# A nanobody against the helical face of MlaB

The nanobody studied here covers a mostly helical surface of MlaB, a component of the ABC-type transporter Mla from Acidobacteriaceae.

Target sequence: MLKIERSSDGNVTTLHLIGRLQEEHIPELIREIEKSGSVIQISMAEVDLVDLAGIRFLARCRSEGIPLLNSSQYITEWIDKELL

Starting nanobody: QVQLVESGGGSVQAGGSLRLSCAASGSTLSDYTIGWFRQAPGKEREGVAALISGYDVAYYADSVKGRFTVSLDNAKNTVYLQMNSLKPEDTALYYCAAAKGLRFGTLNPESYDYWGQGTQVTVSA

Predicted starting complex, target first:
């Protein structure tokens, strides 16, 4: 299960991902990103698990200029591999 | 590399329906983000609907939500905009646009690389 919470400091909107990011959650996450009319970033601080589809999606987000915060080294290295 | 040709525009009375088509050549749209835009005389071009084909996600401007539906027919390499419950304020030149891969800001014209020539929709009171 994934929960997406939104916070803003007035300039940057942060989407806080909580739980498991799996393929079935990607459409909802896309919609949350699209809702933002401001600069957006994604917090991975409370993410327990990401499947291959989730990693590929996060890699694409990063390449589009969306910062990924608090990613574990394991997830970061996996994302880097999928960009290649 | 991709060429887009819109069709299906025309004149209808308020409350009517039209289906616009955007036929693509040069590349398949299955890995594209596709947007529909419209421009009324004297107004800025505005995003109407978008489809992120790779994730099967559609997004709509608030002014058309519930009335318009975007879809892709992969076999025909054609994106459709089904427009129901049309209003005079929907009168505009409608464009389709495409960008390869996942794009955000899908109702922003600056997110798109390829554009069609447009098809006119006129809705009379």
């Amino acid at each position: 299960m994934l929960k997406i919470e939104r916070s803003s400091d007035g300039n940057v909107t942060t989407l806080h991902l909580i739980g498991r990011l799996q393929e079935e959650h990607i459409p909802e996450l896309i919609r949350e990103i699209e809702k933002s009319g401001s600069v957006i970033q994604i917090s991975m601080a409370e993410v327990d698990l990401v499947d291959l589809a989730g990693i590929r999606f996060l890699a694409r987000c990063r390449s589009e200029g969306i910062p990924l915060l608090n990613s574990s080294q394991y997830i970061t290295e996996w994302i880097d591999k999928e960009l290649l | 590399q991709v060429q887009l040709v819109e069709s299906g525009g025309g004149s209808v009375q308020a409350g009517g329906s039209l289906r616009l088509s955007c036929a693509a050549s040069g590349s398949t749209l299955s890995d594209y983000t596709i947007g529909w835009f419209r421009q009324a005389p004297g107004k800025e071009r505005e995003g109407v609907a978008a489809l992120i084909s790779g994730y099967d996600v559609a997004y709509y401007a608030d002014s058309v939500k519930g009335r318009f539906t975007v879809s892709l027919d992969n076999a025909k390499n054609t994106v459709y905009l089904q427009m129901n419950s049309l209003k005079p304020e929907d009168t505009a030149l409608y464009y389709c646009a495409a960008a390869k891969g996942l794009r955000f800001g899908t109702l922003n014209p600056e997110s798109y690389d390829y554009w069609g020539q447009g098809t006119q929709v006129t809705v009379s009171a």

Numbering is sequential along each chain and follows no antibody scheme. On the target, one helical stretch presents I26, P27, I30, R31, I33 and E34, and another presents F57, R60, C61 and E64. Loop residues G37 and I66 and strand residue I40 complete the site.

All structures and outcomes here are computed rather than measured, so read every effect on binding as a prediction. Each step makes substitutions in the binder and compares the result with the reference, the best design so far.

## CDR3 and CDR2 at the nonpolar surface

Problem 1. Binder F104, in CDR3, rests against target I33, F57, C61, E64 and I66. What does F104D do?

Solution. Predicted binding is far weaker, and the variant cannot be placed reliably. Aspartate probably fails because it brings a charge into mostly nonpolar surroundings and cannot fill the ring's space. The starting design remains the reference.

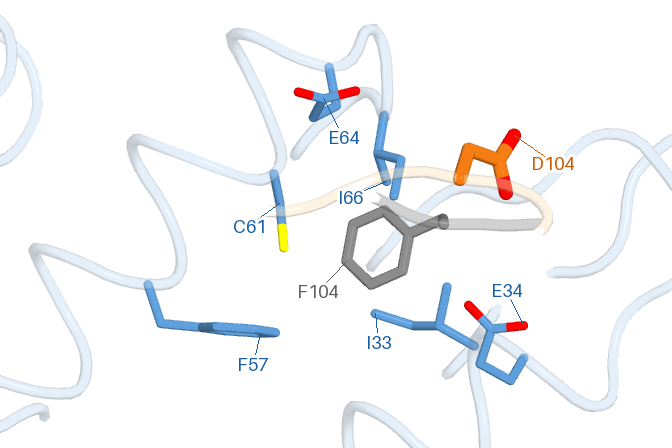
F104D overlaid on the earlier pose, with the old side chain gray, the new one orange, and target residues, including I33, F57 and I66, blue. Each close-up shows one of several predicted models, with close polar atoms joined by dashes; the text follows the consensus of the predictions, so the two can differ.

Problem 2. In CDR2, binder Y55 lies against target I26, I30 and F57. What follows from Y55A?

Solution. Predicted affinity decreases sharply, and no dependable binding mode emerges. A methyl group is likely too small to cover the hydrophobic patch that the ring spans. Y55 stays.

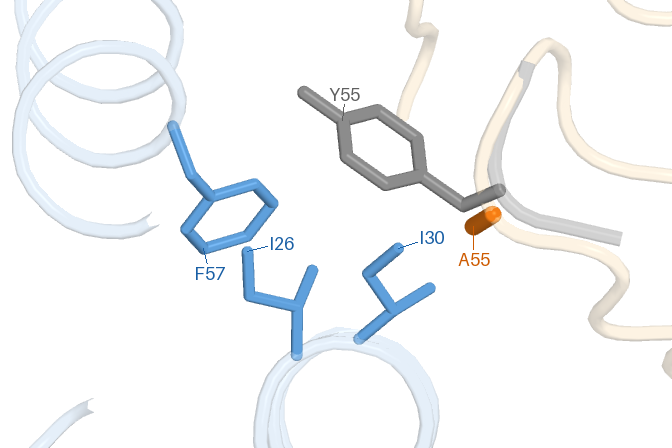
Y55A on the earlier pose, beside target I26, I30 and F57.

## CDR3 beside target E34

Problem 3. Binder T106 touches target E34 and hydrogen-bonds to it through both backbone and side chain. How does T106L fare?

Solution. Predicted binding is essentially unchanged, and the reference stands. Leucine keeps the backbone bond and the packing but loses the side-chain bond, while binder I52 gains contact with target I30. The hydroxyl seems dispensable, or its loss is offset.

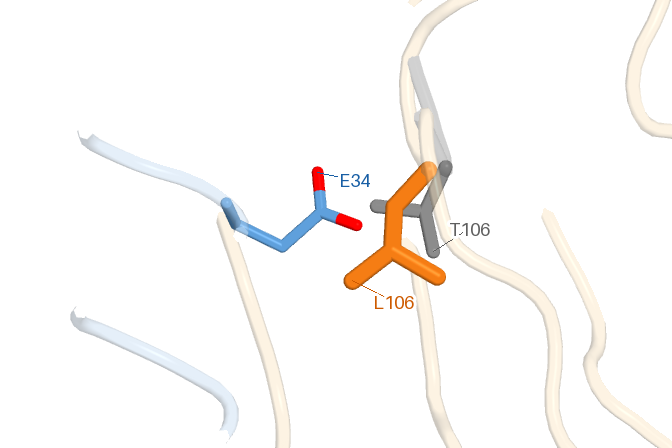
T106L next to target E34.

Problem 4. Binder G105, like T106, forms a backbone hydrogen bond with target E34. What is the effect of G105F+T106V?

Solution. Predicted affinity increases, and this becomes the reference. Both backbone bonds persist, V106 sits against target E34, and F105 reaches target G37 and S38. The extra loop contact may help, though neither substitution is tested alone.

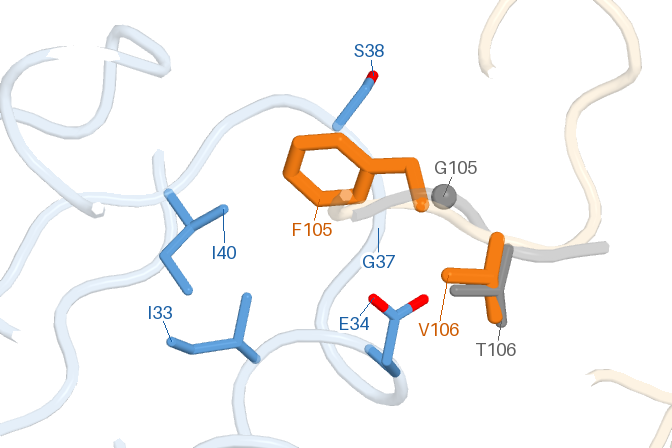
G105F+T106V with target E34, G37 and S38.

## Around target I30 and the edge of CDR3

Problem 5. Binder I52 only grazes target I30. What happens with I52L?

Solution. The substitution is predicted to weaken binding, and the pose becomes uncertain. So slight a contact does not explain the loss, although isoleucine's branching may help shape CDR2. I52 is retained.

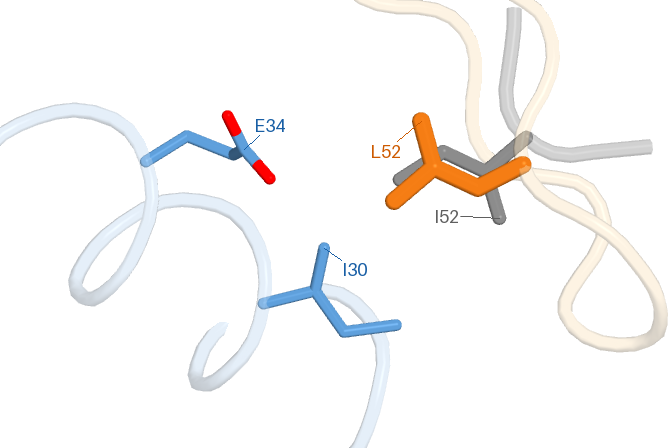
I52L near target I30 and E34.

Problem 6. Binder Y55 covers target I26, I30 and F57, while binder R103 just brushes target E34 and E64. What does Y55I+R103H do?

Solution. Predicted binding is much weaker, with no trustworthy placement, and the pair is dropped. Together with Y55A, this suggests that the patch prefers a broad ring to a smaller aliphatic group, but R103H may contribute.

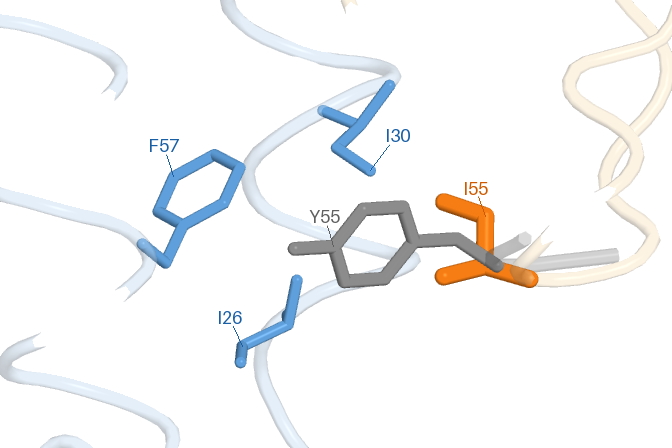
Y55I on the earlier pose, with target I26, I30 and F57.

Problem 7. Binder F105 meets target G37 and S38 and bonds through its backbone to target E34. Binder R103 makes only glancing contact. How does R103S+F105G compare?

Solution. Predicted affinity decreases greatly, the complex is poorly defined, and the reference holds. Returning to glycine removes the side chain that meets the target loop and may loosen CDR3, but the effect of serine cannot be separated out.

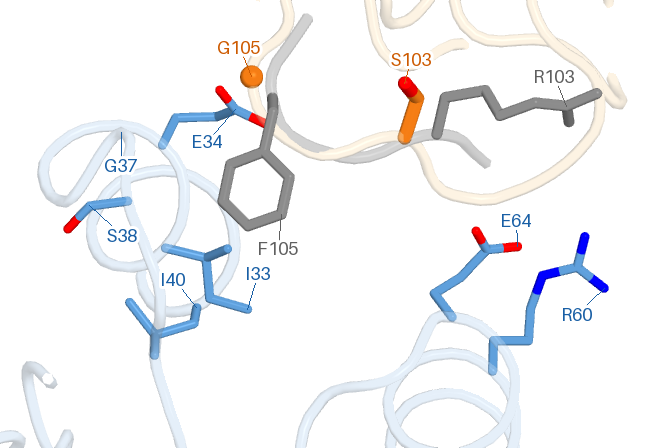
R103S+F105G with target E34, G37, S38 and E64.

Problem 8. Binder I52 lightly touches target I30, as binder R103 does target E34 and E64. What should we expect from I52M+R103V?

Solution. The pair is predicted to weaken binding greatly and is discarded. No reliable pose results, and the sparse original contacts do not account for it. Either residue might support the shape of its loop.

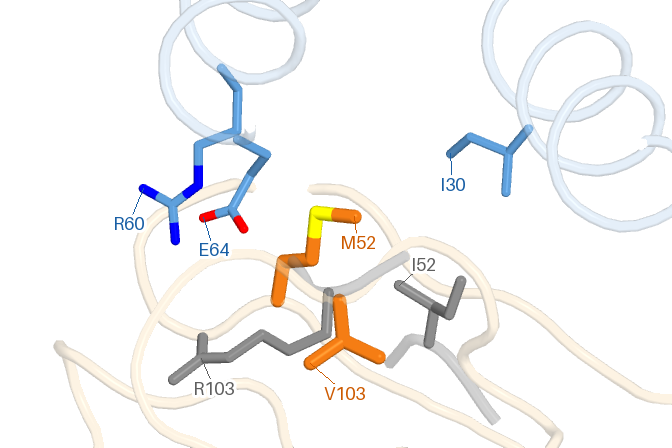
I52M+R103V near target I30, R60 and E64.

## The two helical stretches

Problem 9. Beside the peripheral R103, binder F104 nestles among target I33, F57, C61, E64 and I66. What comes of R103F+F104T?

Solution. Predicted binding is weaker, the placement is unclear, and neither substitution is kept. Threonine probably covers too little nonpolar surface, and a ring one position earlier does not appear to compensate, though it could also do harm itself.

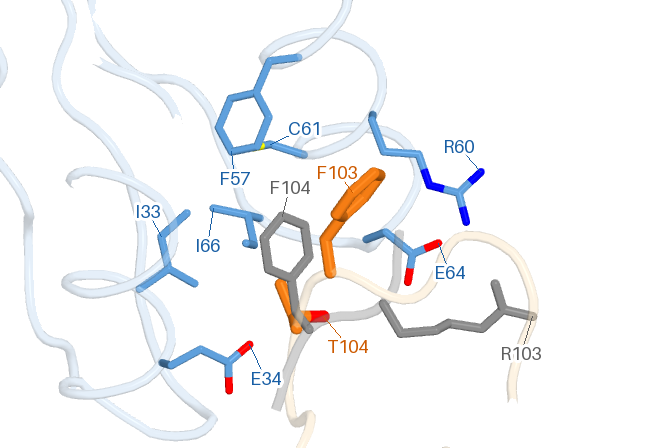
R103F+F104T on the earlier pose, with target I33, F57, R60 and I66.

Problem 10. Binder V57 contacts target P27, I30 and R31, and binder R103 skims target E34 and E64. What does V57K+R103E do?

Solution. Predicted affinity decreases steeply, with no convincing pose, so the reference is unchanged. Charge repulsion is plausible at either site: lysine would lie near target R31, and glutamate near the target's own glutamates.

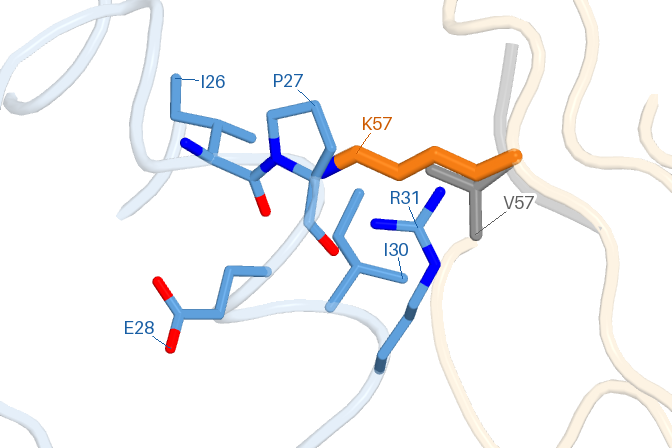
V57K on the earlier pose, beside target P27, I30 and R31.

Problem 11. Binder Y59 leans on target E34. Binder F105 has a backbone bond to that residue and touches target G37 and S38. How does Y59I+F105H fare?

Solution. Predicted binding is stronger, and both substitutions enter the reference. I59 contacts target R31 as well as E34. H105 keeps the backbone bond but gives up the loop packing, and binder F104 loses contact with target F57.

Isoleucine may fit well against the aliphatic stems of the charged target residues, although the credit cannot be assigned. Packing on target G37 and S38 is apparently not required.

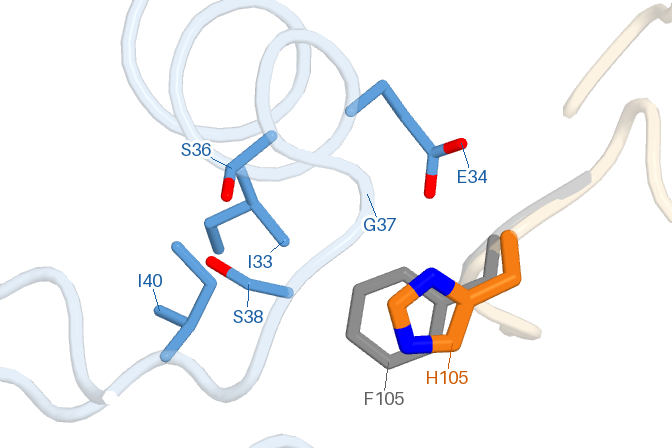
F105H with target E34, G37 and S38.

Problem 12. Binder V57 now sits against target P27 and I30. What is the effect of V57Y?

Solution. Predicted binding is far weaker, and the nanobody has no well-supported position. Tyrosine is probably too bulky for a site so close to the helix. V57 stays.

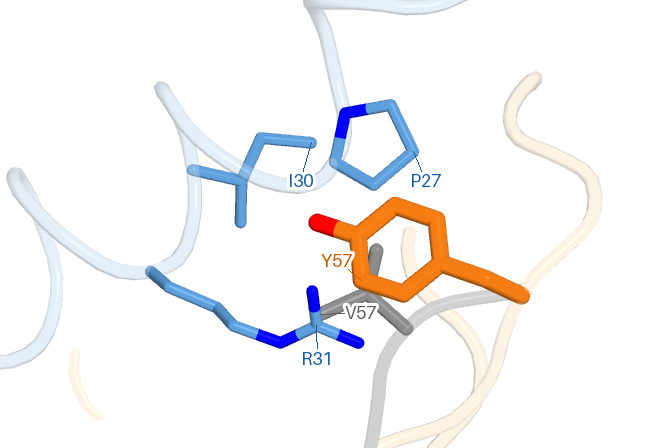
V57Y facing target P27, I30 and R31.

## CDR3 near target R60, and CDR2 alongside

Problem 13. Binder L102 touches target F57 and R60, with a backbone hydrogen bond to the latter. What does L102W do?

Solution. This substitution is predicted to strengthen binding and gives the new reference. Tryptophan keeps those interactions, adds packing with target I33 and C61, and hydrogen-bonds to target E34. Binder F104 leaves target C61, gaining contact with target E34 and I40 and a backbone bond to target E64.

The indole likely suits this site because it bridges the helices with a wide nonpolar face while offering an NH to glutamate.

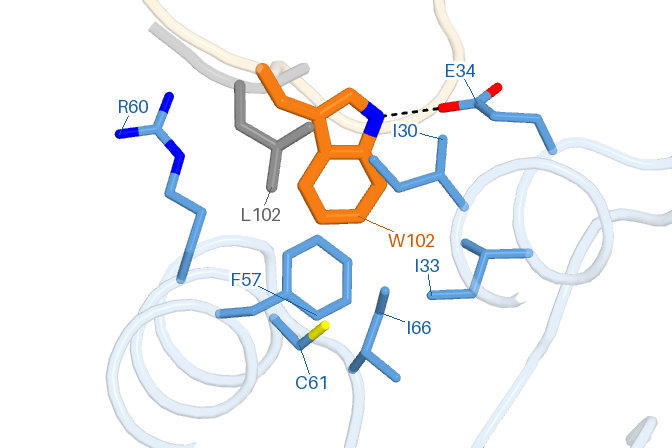
L102W among target I33, E34, F57, R60 and C61.

Problem 14. Binder W102 spans target I33, F57, R60 and C61 and bonds to target E34. Binder R103 lies near the similarly charged target R60. What follows from W102D+R103Q?

Solution. Predicted affinity decreases sharply, so the reference stands. D102 retains only the backbone bond to target R60, and Q103 scarcely reaches target E34 and R60. Binder F104 trades its recent contacts for target F57 and C61. Losing the indole probably outweighs any relief of repulsion.

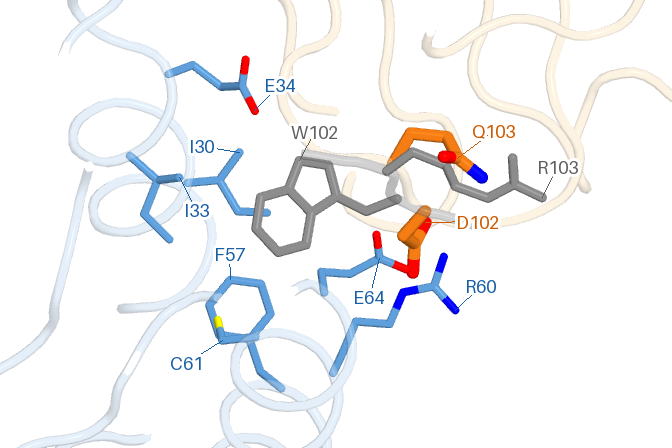
W102D+R103Q with target E34, F57, R60 and E64.

Problem 15. Binder W102 bridges the helices, while binder F104 contacts target I33, E34, I40, E64 and I66. How does W102Y+F104L compare?

Solution. Predicted binding is weaker, and the pair is set aside. Y102 touches target I30, E34, F57 and R60 and still hydrogen-bonds to E34, but loses I33, C61 and the backbone bond to R60. L104 reaches only target E64 and I66. The smaller pair likely fills the site less well, even though binder R103 is no longer close to target R60.

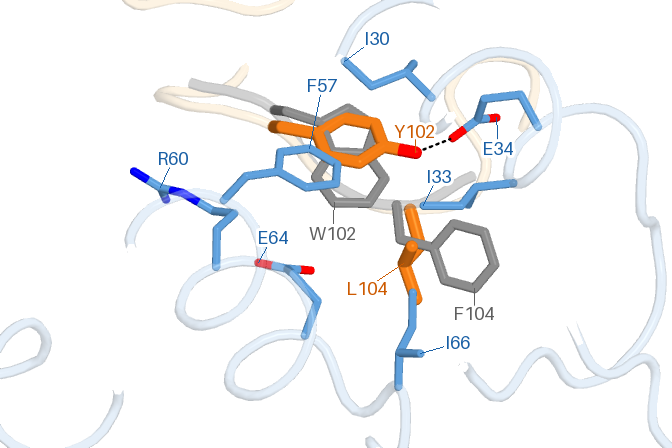
W102Y+F104L with target I30, E34, F57, E64 and I66.

Problem 16. Binder I52 has marginal contact with target I30, and binder I59 lies along target R31 and E34. What happens with I52T+I59T?

Solution. Predicted affinity decreases greatly, leaving the binding mode unresolved, and both isoleucines are kept. Threonine preserves their branching but is smaller and more polar, so nonpolar bulk may matter at one or both positions.

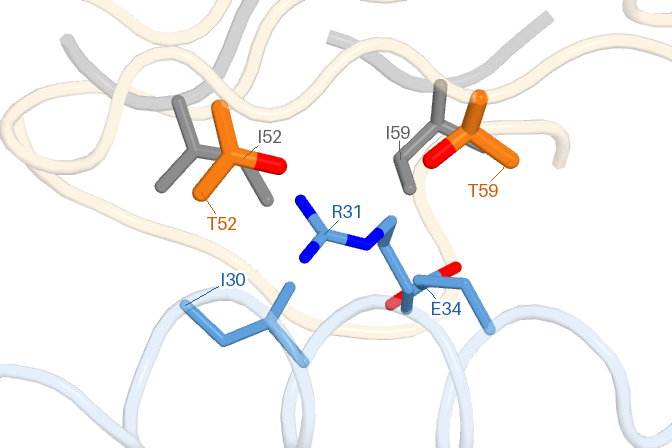
I52T+I59T near target I30, R31 and E34.

Problem 17. Binder W102 packs between the helices and donates a hydrogen bond to target E34. What does W102N do?

Solution. Predicted binding is much weaker, and W102 stays. Asparagine keeps only the backbone bond to target R60, and binder F104 shifts as in step 14. Since a neutral replacement does this alone, the loss of the large ring seems sufficient without any added charge.

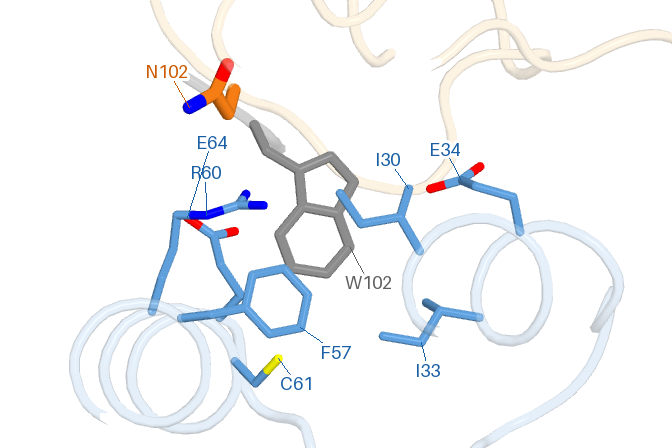
W102N with target I33, E34, F57, R60 and C61.

## The interface as a whole

The best design comes from step 13 and carries Y59I+L102W+G105H+T106V relative to the start. Its predicted binding is far stronger than the starting design's, with moderate confidence in the modelled interface.

Final nanobody: QVQLVESGGGSVQAGGSLRLSCAASGSTLSDYTIGWFRQAPGKEREGVAALISGYDVAIYADSVKGRFTVSLDNAKNTVYLQMNSLKPEDTALYYCAAAKGWRFHVLNPESYDYWGQGTQVTVSA

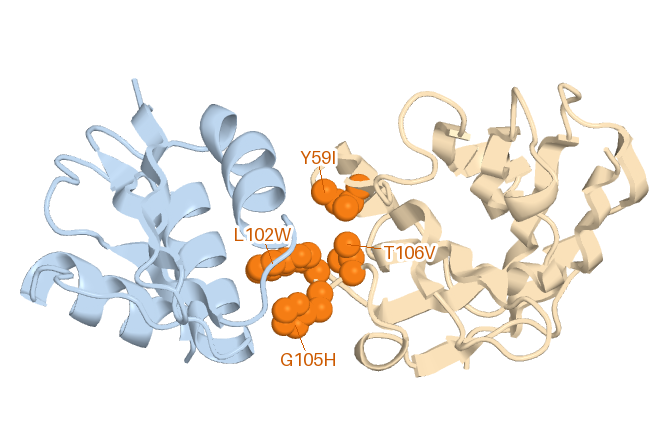
The whole final complex, with the target pale blue, the binder pale orange, and side chains that differ from the start as orange spheres.

The predictions favor aromatic side chains over this target's nonpolar surface. Binder Y55 covers target I26, I30 and F57, binder W102 bridges the helices and bonds to target E34, and binder F104 reaches target I33, I40 and I66. Each is supported by a single substitution.

Around these rings, the predictions favor aliphatic residues in CDR2: isoleucine at 52, a compact valine at 57, and isoleucine at 59, whose benefit appears only together with H105. Binder positions 105 and 106 hold target E34 through backbone bonds and accept several side chains. Binder R103 is unresolved, since every replacement accompanies both another substitution and weaker predicted binding.

The predictions argue against shrinking the aromatic anchors, putting small polar or acidic residues at binder positions 102 and 104, crowding position 57, or assuming that a residue with little target contact is free to change.